The target is a CGNR zinc finger protein from Kribbella, possibly a single domain of the full protein, and the binder is a 120-residue nanobody (VHH).

Target sequence: MSRVPTADPLLGFVLDFCNTYDLLEDPPDRLSMPLVARLADRSELPPPGLADDDLERVRAVRNQLYEVFAADSMDAQIGVLNRLFDSYGATPRLVERRSTSAALGTSAPRLAATGGSDPVARLAVASADALARAIAEGAGDRLRTCAGDPCRCVYVDRSKANRQRYCCELCNDRMASAAYRRRKAD

Starting nanobody sequence: QVQLQESGGGLVQAGGSLRLSCAASGSISDINSTGWYRQAPGKEREQVAGIYSDGDTEYADSVKGRFTISRDNDTVYLQMNSLKPEDTAVYYCAASHSYELLKSYRKDYWGQGTQVTVSS

A model of the two together, with the target as the first chain:
């Protein structure tokens, strides 16, 4: 049964990270180490300790994560994620929740996959783990790429009907306008 | 799904003040940024102010020092002081699952808009 994923700051990070490559921007690849650091900070991802010369490795991680959204089956999603976990040396850990909402002595830890000492591996594993949790909750078919042209942004379909085709209202409007113009042309 | 409802627009004299409200409902726990945008007739929509889940705020240069964005629970406010005729526009609330910077025009949800008219 398809489910909207539970709120997760790391899932939000993964979406923003993948969408640093946005075909509607000029230039379309906006990835930079300051941007990654800013996105990580706002999503409460622990600072990964990334250096400026990690940029190309970080770009490769972004592209690997994109493949989960582009996959056309759950088996393909699982394959991509398990290869990511293997490649970056993921290990299971109990981690404290990042939220400050816990009452005194009542915050439960969560099980997570974590990377080792390599900051790029930590980023990759934390990102893959967020996607894996969404899939485990039954939200795998909600992880999609935008059907807009041009567009390749990733999104999560949070609609009740699970039939969202576009990543955002901008792309929905662009594609509706293009369809109208095609019908009006000879 | 998230619904956004704006209120607080209207007609005001130059130098006056208005406070816009954006009430969010639905599955709002994973909204990570909310902002105000405006569109004057014949112009492109521009971001005015944004607030992130961690409380950080950002403002367009044209409104710094005059406008203040704030949040109380599920409602985001835009306090607009020292209003000028060039502030006349339809003001839209927008929300996103994204932690994206102020300049992003890709928002997941938009309100219907509220008219602000500043007369000289």
């Amino acid at each position: 049964m398809s489910r909207v994923p539970t709120a997760d700051p790391l899932l939000g990070f993964v979406l923003d990270f993948c969408n640093t490559y946005d075909l509607l921007e000029d230039p379309p690849d906006r990835l930079s180490m300051p941007l990654v650091a800013r996105l990580a900070d706002r999503s409460e991802l622990p600072p990964p300790g990334l250096a400026d010369d990690d940029l190309e490795r970080v770009r490769a991680v972004r592209n690997q994560l994109y493949e989960v959204f582009a996959a056309d089956s759950m088996d393909a999603q699982i394959g991509v994620l398990n290869r990511l976990f293997d490649s970056y040396g993921a290990t299971p850990r109990l981690v404290e929740r990042r939220s400050t909402s816990a009452a005194l002595g009542t915050s439960a830890p969560r099980l997570a996959a974590t990377g080792g000492s390599d900051p790029v591996a930590r980023l990759a594993v934390a990102s893959a783990d967020a996607l894996a949790r969404a899939i485990a909750e039954g939200a795998g078919d909600r992880l999609r790429t935008c059907a807009g042209d041009p567009c390749r942004c990733v999104y999560v379909d949070r609609s009740k009907a699970n039939r969202q085709r576009y990543c955002c209202e901008l792309c929905n409007d662009r594609m509706a306008s293009a369809a109208y113009r095609r019908r009006k042309a000879d | 799904q998230v619904q956004l409802q704006e209120s607080g627009g209207g007609l005001v004299q130059a130098g006056g003040s208005l406070r816009l409200s954006c009430a969010a409902s639905g599955s709002i726990s994973d909204i990570n940024s909310t902002g105000w945008y405006r569109q004057a007739p014949g112009k492109e929509r521009e971001q005015v102010a944004g607030i992130y889940s961690d409380g950080d705020t950002e403002y367009a240069d044209s409104v710094k020092g005059r406008f203040t964005i704030s949040r109380d629970n599920d409602t985001v406010y835009l306090q607009m002081n020292s209003l000028k005729p060039e502030d006349t526009a339809v003001y839209y609330c927008a929300a996103s699952h994204s932690y994206e910077l102020l300049k992003s025009y890709r928002k997941d949800y938009w309100g219907q808009g509220t008219q602000v008219t500043v007369s000289s």

The site on the target combines helical residues, including P9, G12, F13, D16, L39, R42 and E169, with loop residues, including D22, L24, E25, R30 and R158. Nanobody numbering is sequential along the chain. Every structure and binding outcome described here is computed rather than measured. Each mutant is compared with the parent sequence, the best design up to that point.

With Y52->E in CDR2, the predicted hold on the target loosens greatly, and the parent sequence is retained. Binder Y52 packs against target R42 and hydrogen-bonds to it, whereas the mutant cannot be placed reliably on the target. Glutamate could in principle pair with arginine, but it probably replaces the ring's broad surface poorly and adds charge to an already acidic loop.

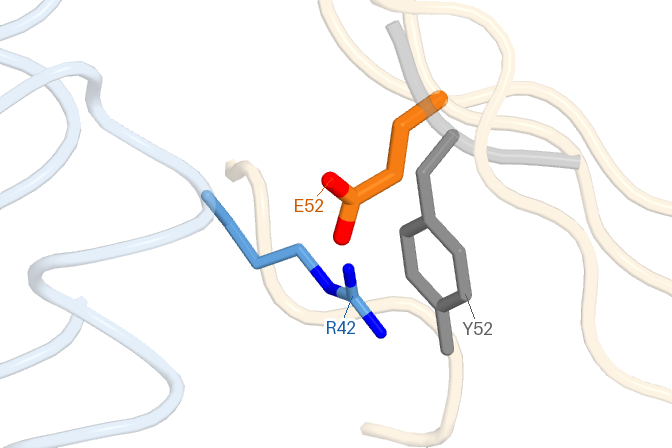
Y52->E beside target R42, with the old side chain in gray, the new one in orange and target residues in blue. These views use one predicted model apiece and draw its polar contacts as dashes; the text counts only contacts that most of the models share.

For S98->G in CDR3, the predicted interface is better, and the mutant becomes the parent sequence. The serine's hydrogen bond to target D16 is lost, and glycine only grazes target G12 and D16. Its neighbors gain, however: binder Y99 hydrogen-bonds to the backbone of target P9 and packs against target F13, while the backbone of binder E100 bonds to target D16. Removing the side chain may let the loop settle closer to the helix.

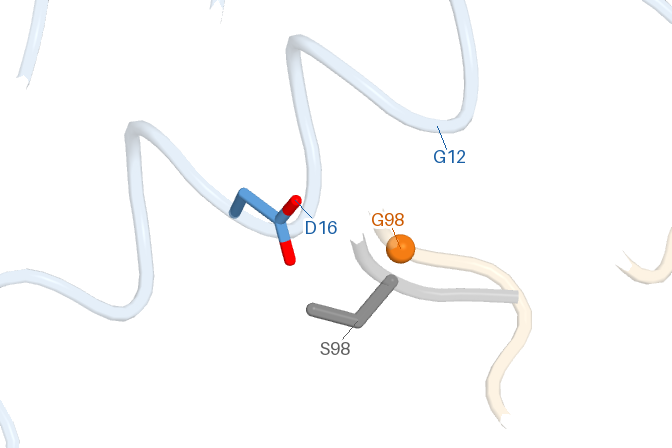
S98->G with target G12 and D16.

The variant carrying Y99->F and K103->R, both in CDR3, is predicted to be the stronger binder and is carried forward. Binder F99 gives up the hydrogen bond to target P9 and the packing on F13, but keeps its packing on target P9, G12, R42 and S43 and its backbone bond to D16. Binder K103 only skims target R30, whereas arginine packs against it, despite their like charges, and forms a salt bridge with target D22. Binder E100 switches its salt bridge from target R38 to R30. The new bridges may explain the gain, but neither substitution is isolated.

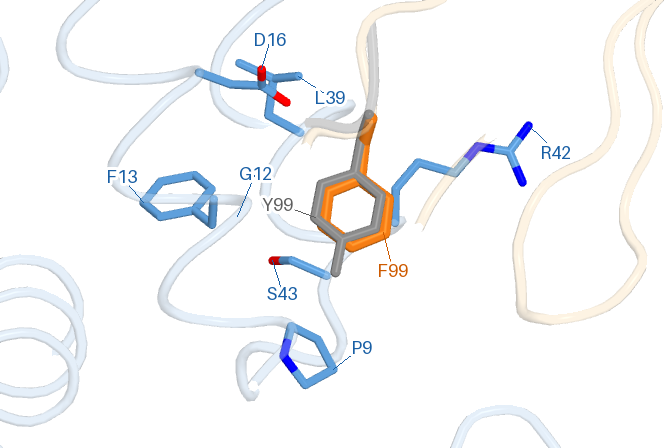
Y99->F with target P9, G12, F13, D16, L39, R42 and S43.

For the D56->Q, H97->F and Y109->R mutant, the expected strength of binding shrinks sharply, so the parent sequence stands. In CDR2, binder Q56 reduces a salt bridge with target R42 to a hydrogen bond. In CDR3, F97 still packs against target R158 but cannot hydrogen-bond to it as histidine does. Binder R109 gains a salt bridge with target E169, which apparently does not offset the weakened pairing with the target arginines.

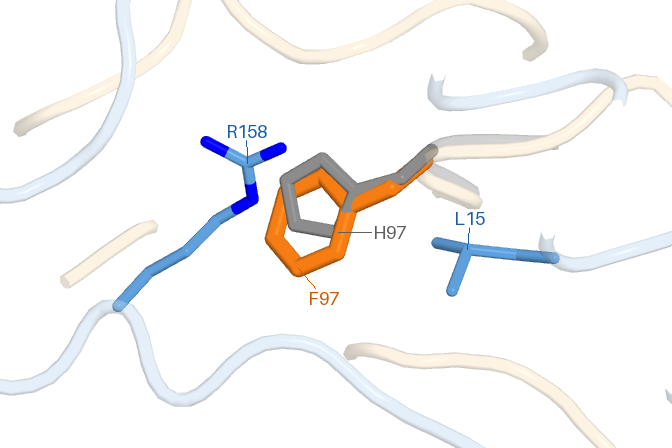
H97->F with target L15 and R158.

With Y52->D, R103->D and R106->H, the modelled hold loosens greatly, and the mutant is set aside. No dependable pose emerges. In the parent sequence, binder Y52 lies against target R42, R103 and R106 each form a salt bridge with target D22, and R106 also packs on target L24. Aspartate at 103 would repel D22 and histidine at 106 is short and mostly neutral, but any of the substitutions could be responsible.

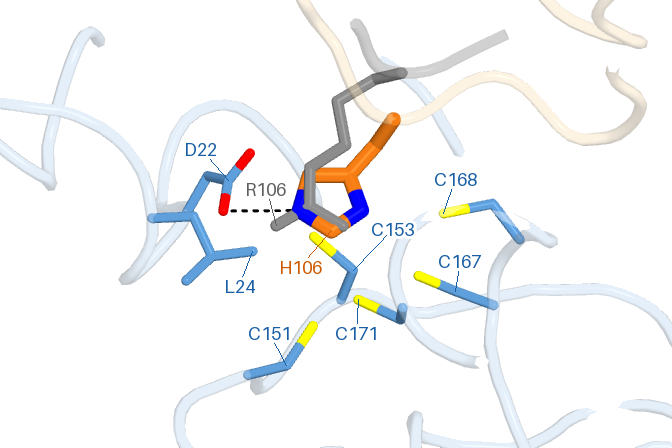
R106->H with target D22, L24, C151, C153, C167, C168 and C171.

For D30->L in CDR1 and R106->Y in CDR3, the predicted interface is far worse, and the parent sequence is kept. The model again finds no trustworthy placement. Binder D30 normally packs on target A7 and R158 and forms a salt bridge with the latter, while binder R106 pairs with target D22. The replacements offer packing surface but no charge, so they may release both anchors at once.

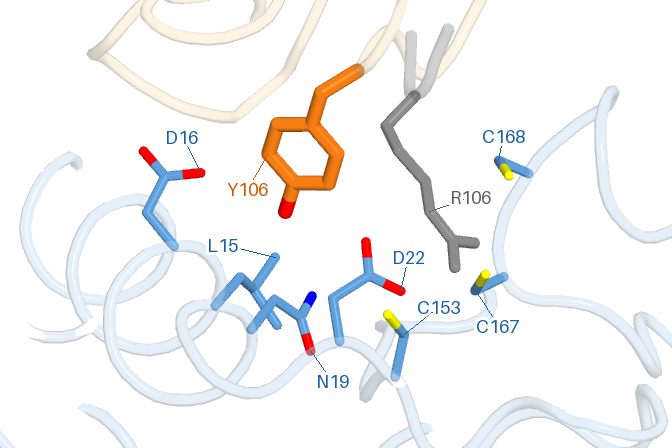
R106->Y, laid onto the earlier design's pose, with target L15, D16, N19, D22, C153, C167 and C168.

The variant with S53->H in CDR2 and D108->H in CDR3 is predicted to bind more strongly and becomes the parent sequence. Binder S53 has no stable contact, and H53 only brushes target P9, R42 and E44. Position 108 remains marginal near target C167 and E169, now also grazing C168. Elsewhere, binder R103 adds a salt bridge with target E25. Removing an acid near E169 may help, but the direct contacts explain little.

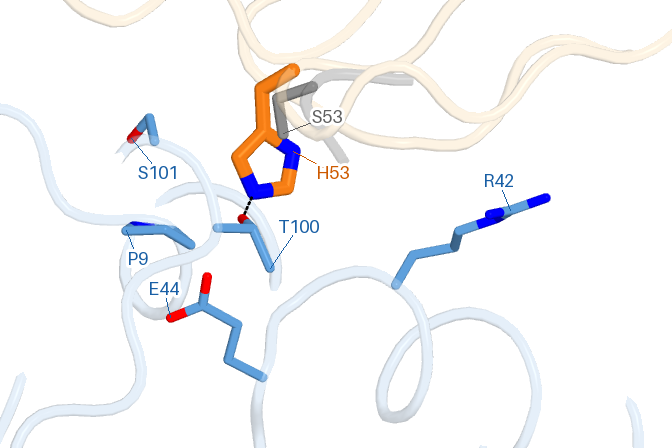
S53->H with target P9, R42, E44, T100 and S101.

For E100->L with R103->E, both in CDR3, predicted binding strength declines, and neither is adopted. Binder L100 escapes the repulsion of target D16 and packs on target D16, L35 and L39, but forfeits the salt bridge with R30. Binder E103 pairs with target R38 in place of D22 and E25, and binder Y105 loses its hydrogen bond to target E25. The original charge network appears to be worth more than the new contacts.

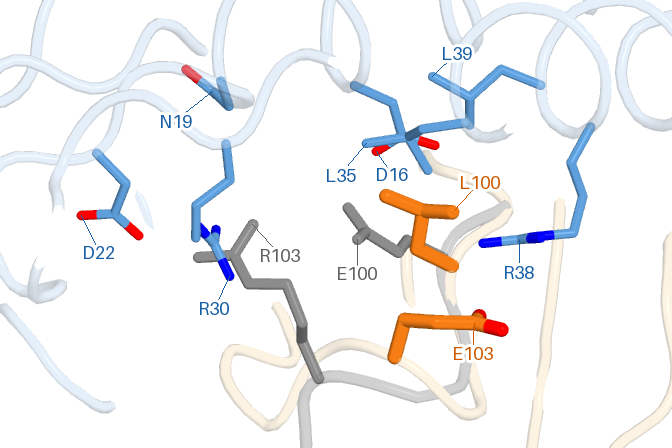
E100->L and R103->E with target D16, N19, D22, R30, L35, R38 and L39.

With D54->N, G98->N and L102->V, the computed hold loosens, and the parent sequence stays. Binder N54 in CDR2 makes new contacts, bonding to the backbone of target D41 and packing on target R42 and E44. Binder N98 packs against target D16, while V102 loses a faint contact with target R38. Meanwhile, the salt bridges from binder D56 to target R42 and from binder R103 to target D22 disappear, suggesting that the added contacts displace more useful ones.

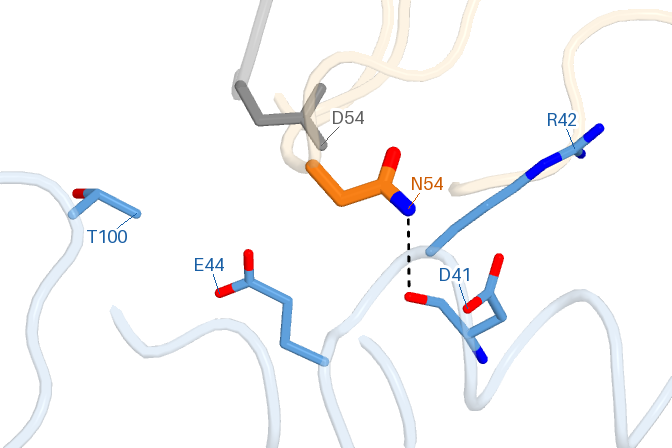
D54->N with target D41, R42, E44 and T100.

For E100->L alone, the predicted interface is worse than that of the parent sequence, which is retained. Leucine packs on target D16 and L39 and bonds to D16 through its backbone, but cannot form a salt bridge with target R30. With the substitution isolated, that bridge seems to outweigh both the added packing and the relief of repulsion from target D16.

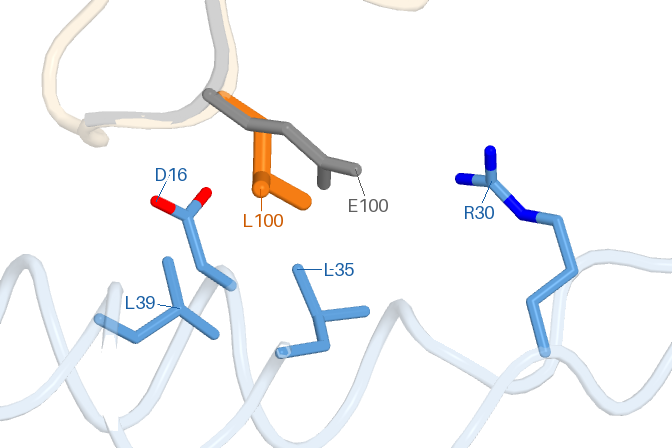
E100->L with target D16, R30, L35 and L39.

The variant combining D30->S with E100->L is predicted to be a much weaker binder and is dropped. Binder L100 behaves as before. Binder S30 still packs on target A7 and R158, but offers R158 a hydrogen bond in place of a salt bridge, and binder R103 loses its bridge to target D22. Because the loss exceeds that of E100->L alone, the charge at binder position 30 probably matters.

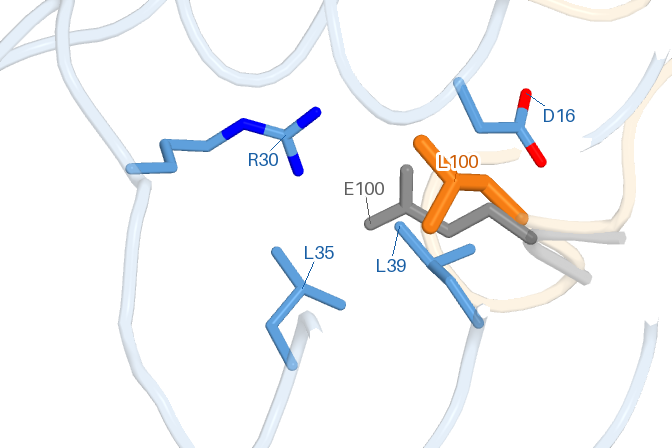
E100->L with target D16, R30, L35 and L39.

For S33->T in CDR1, with L102->D and S104->P in CDR3, the expected strength of binding grows, and all are carried into the parent sequence. None of the new residues contacts the target consistently, and of the old ones only L102 grazes target R38. Binder E100 gains packing on target L39, while binder Y105 loses its bond to target E25 and its packing on L170. These contacts do not explain the result, although proline may stiffen CDR3 in a suitable shape.

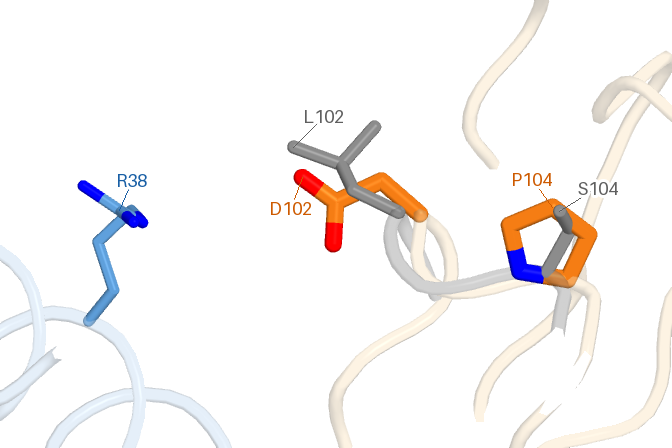
L102->D and S104->P with target R38.

With H97->I, Y105->K and R106->Q in CDR3, the predicted hold loosens greatly, and the mutant is discarded. Binder I97 packs on target L15 and R158 but loses the hydrogen bond to R158. Binder Q106 gives up the salt bridge with target D22 and the packing on L24, C168 and L170. Binder K105 takes over the contacts with D22 and L24, apparently without compensating. Farther away, binder Y52 and E58 lose their polar bonds to target R42, though binder D54 gains a salt bridge there.

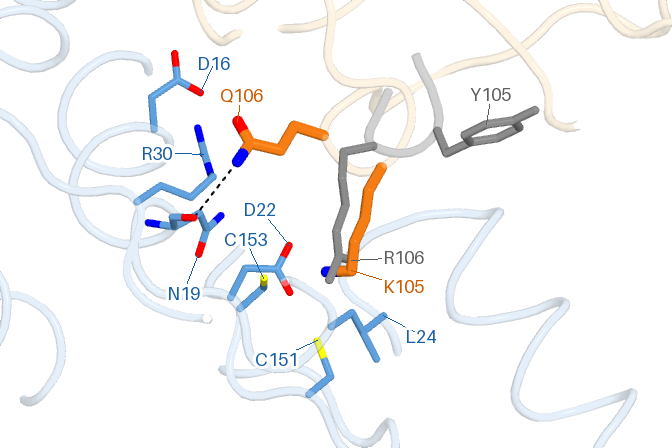
R106->Q and Y105->K with target D16, N19, D22, L24, R30, C151 and C153.

For Y52->F with R106->N, the modelled interface is worse, leaving the parent sequence in place. Binder F52 preserves the packing on target R42 but lacks the hydroxyl that bonds to it. Binder N106 makes no lasting contact, probably because it is too short and uncharged to engage target D22, L24, C168 and L170 as arginine does. The share of each substitution is unresolved.

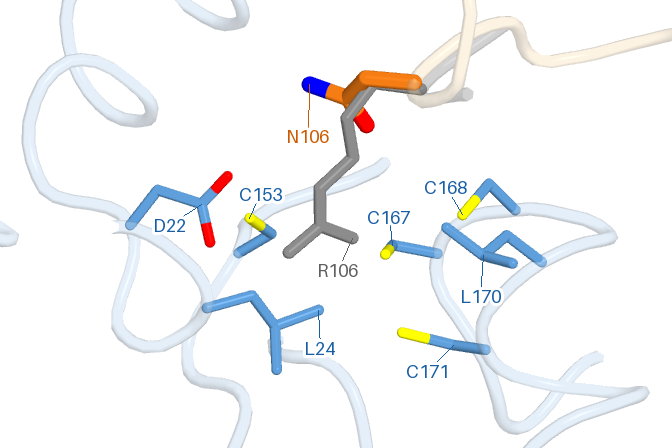
R106->N with target D22, L24, C153, C167, C168, L170 and C171.

The variant with H53->S and G98->L is predicted to be a far weaker binder and is not kept. Neither residue at binder position 53 has a stable contact here. Binder L98 packs on target L15 and D16, but binder Y52 loses its hydrogen bond to target R42 and binder E100 its packing on target L39. Leucine may wedge the loop away from the helix, although the reversion at 53 could also contribute.

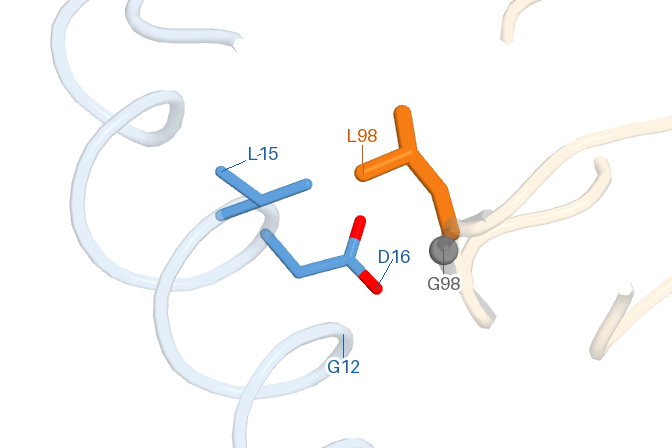
G98->L with target G12, L15 and D16.

For N32->A, Y52->F and G98->N, the computed strength of binding falls sharply, and the parent sequence remains. Binder A32 in CDR1 loses light contacts with target P9 and G12, and F52 again lacks the bond to target R42. Binder N98 hydrogen-bonds to target D16 and packs on it, yet binder H97 loses its bond to target R158 and F99 its packing on target F13. This fits the inference that a side chain at 98 disturbs its neighbors.

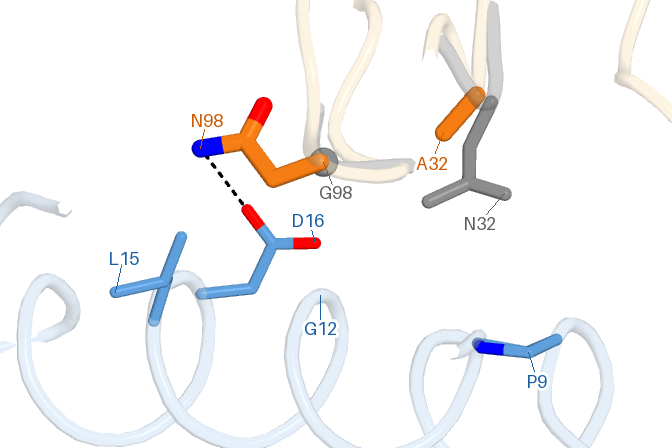
G98->N and N32->A with target P9, G12, L15 and D16.

With S29->D in CDR1 and Y109->L in CDR3, the predicted hold loosens, and the parent sequence is unchanged. Binder position 29 only grazes target A7 with either side chain, while L109 loses the tyrosine's slight contacts with target R158 and E169. Binder H97 no longer bonds to target R158, and binder Q1 no longer packs on target S159, so these peripheral positions may help to align their neighbors.

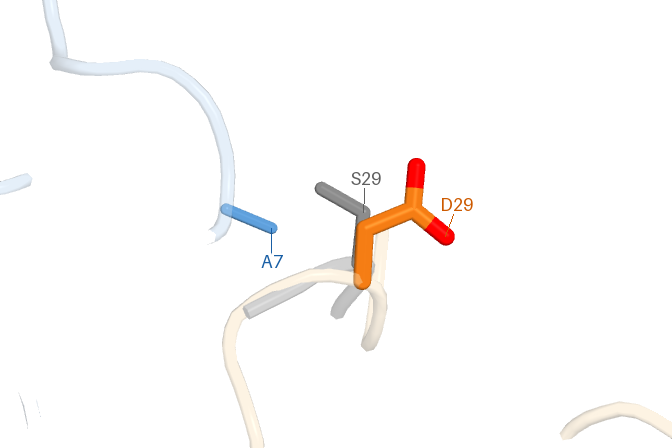
S29->D with target A7.

The best design overall carries S33->T, S53->H, S98->G, Y99->F, L102->D, K103->R, S104->P and D108->H. It is predicted to bind far better than the starting nanobody, with a confidently modelled interface.

Final nanobody sequence: QVQLQESGGGLVQAGGSLRLSCAASGSISDINTTGWYRQAPGKEREQVAGIYHDGDTEYADSVKGRFTISRDNDTVYLQMNSLKPEDTAVYYCAASHGFELDRPYRKHYWGQGTQVTVSS

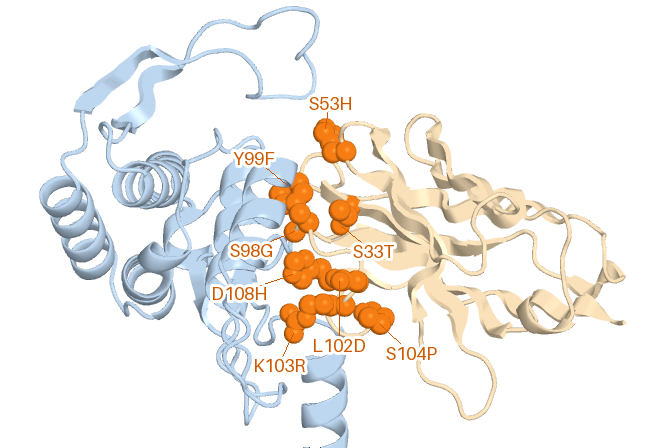
The whole final complex, with the target in pale blue, the binder in pale orange and side chains that differ from the start as orange spheres.

For this target, the predictions favor a close-fitting CDR3 surrounded by complementary charges. Glycine at binder position 98 and an aromatic ring at 99 suit the helical surface around target P9, G12, F13 and D16. Target R42 is best met by binder Y52, with acids at 56 and 58, and target R158 by binder D30 and a hydrogen-bonding H97. Binder E100 pairs with target R30, while arginines at 103 and 106 engage target D22, the former also reaching E25 and the latter packing on L24, C168 and L170. Framework residues complete the interface, with binder Q1 at target R158 and S159 and binder W110 at target E169.

The predictions disfavor an acid at binder position 52, bulk at 98, leucine at 100, and loss of charge at 30, 103 or 106, although only the substitutions at 52, 98 and 100 include single-site mutants. Added packing that costs an established salt bridge or hydrogen bond is generally predicted to weaken binding.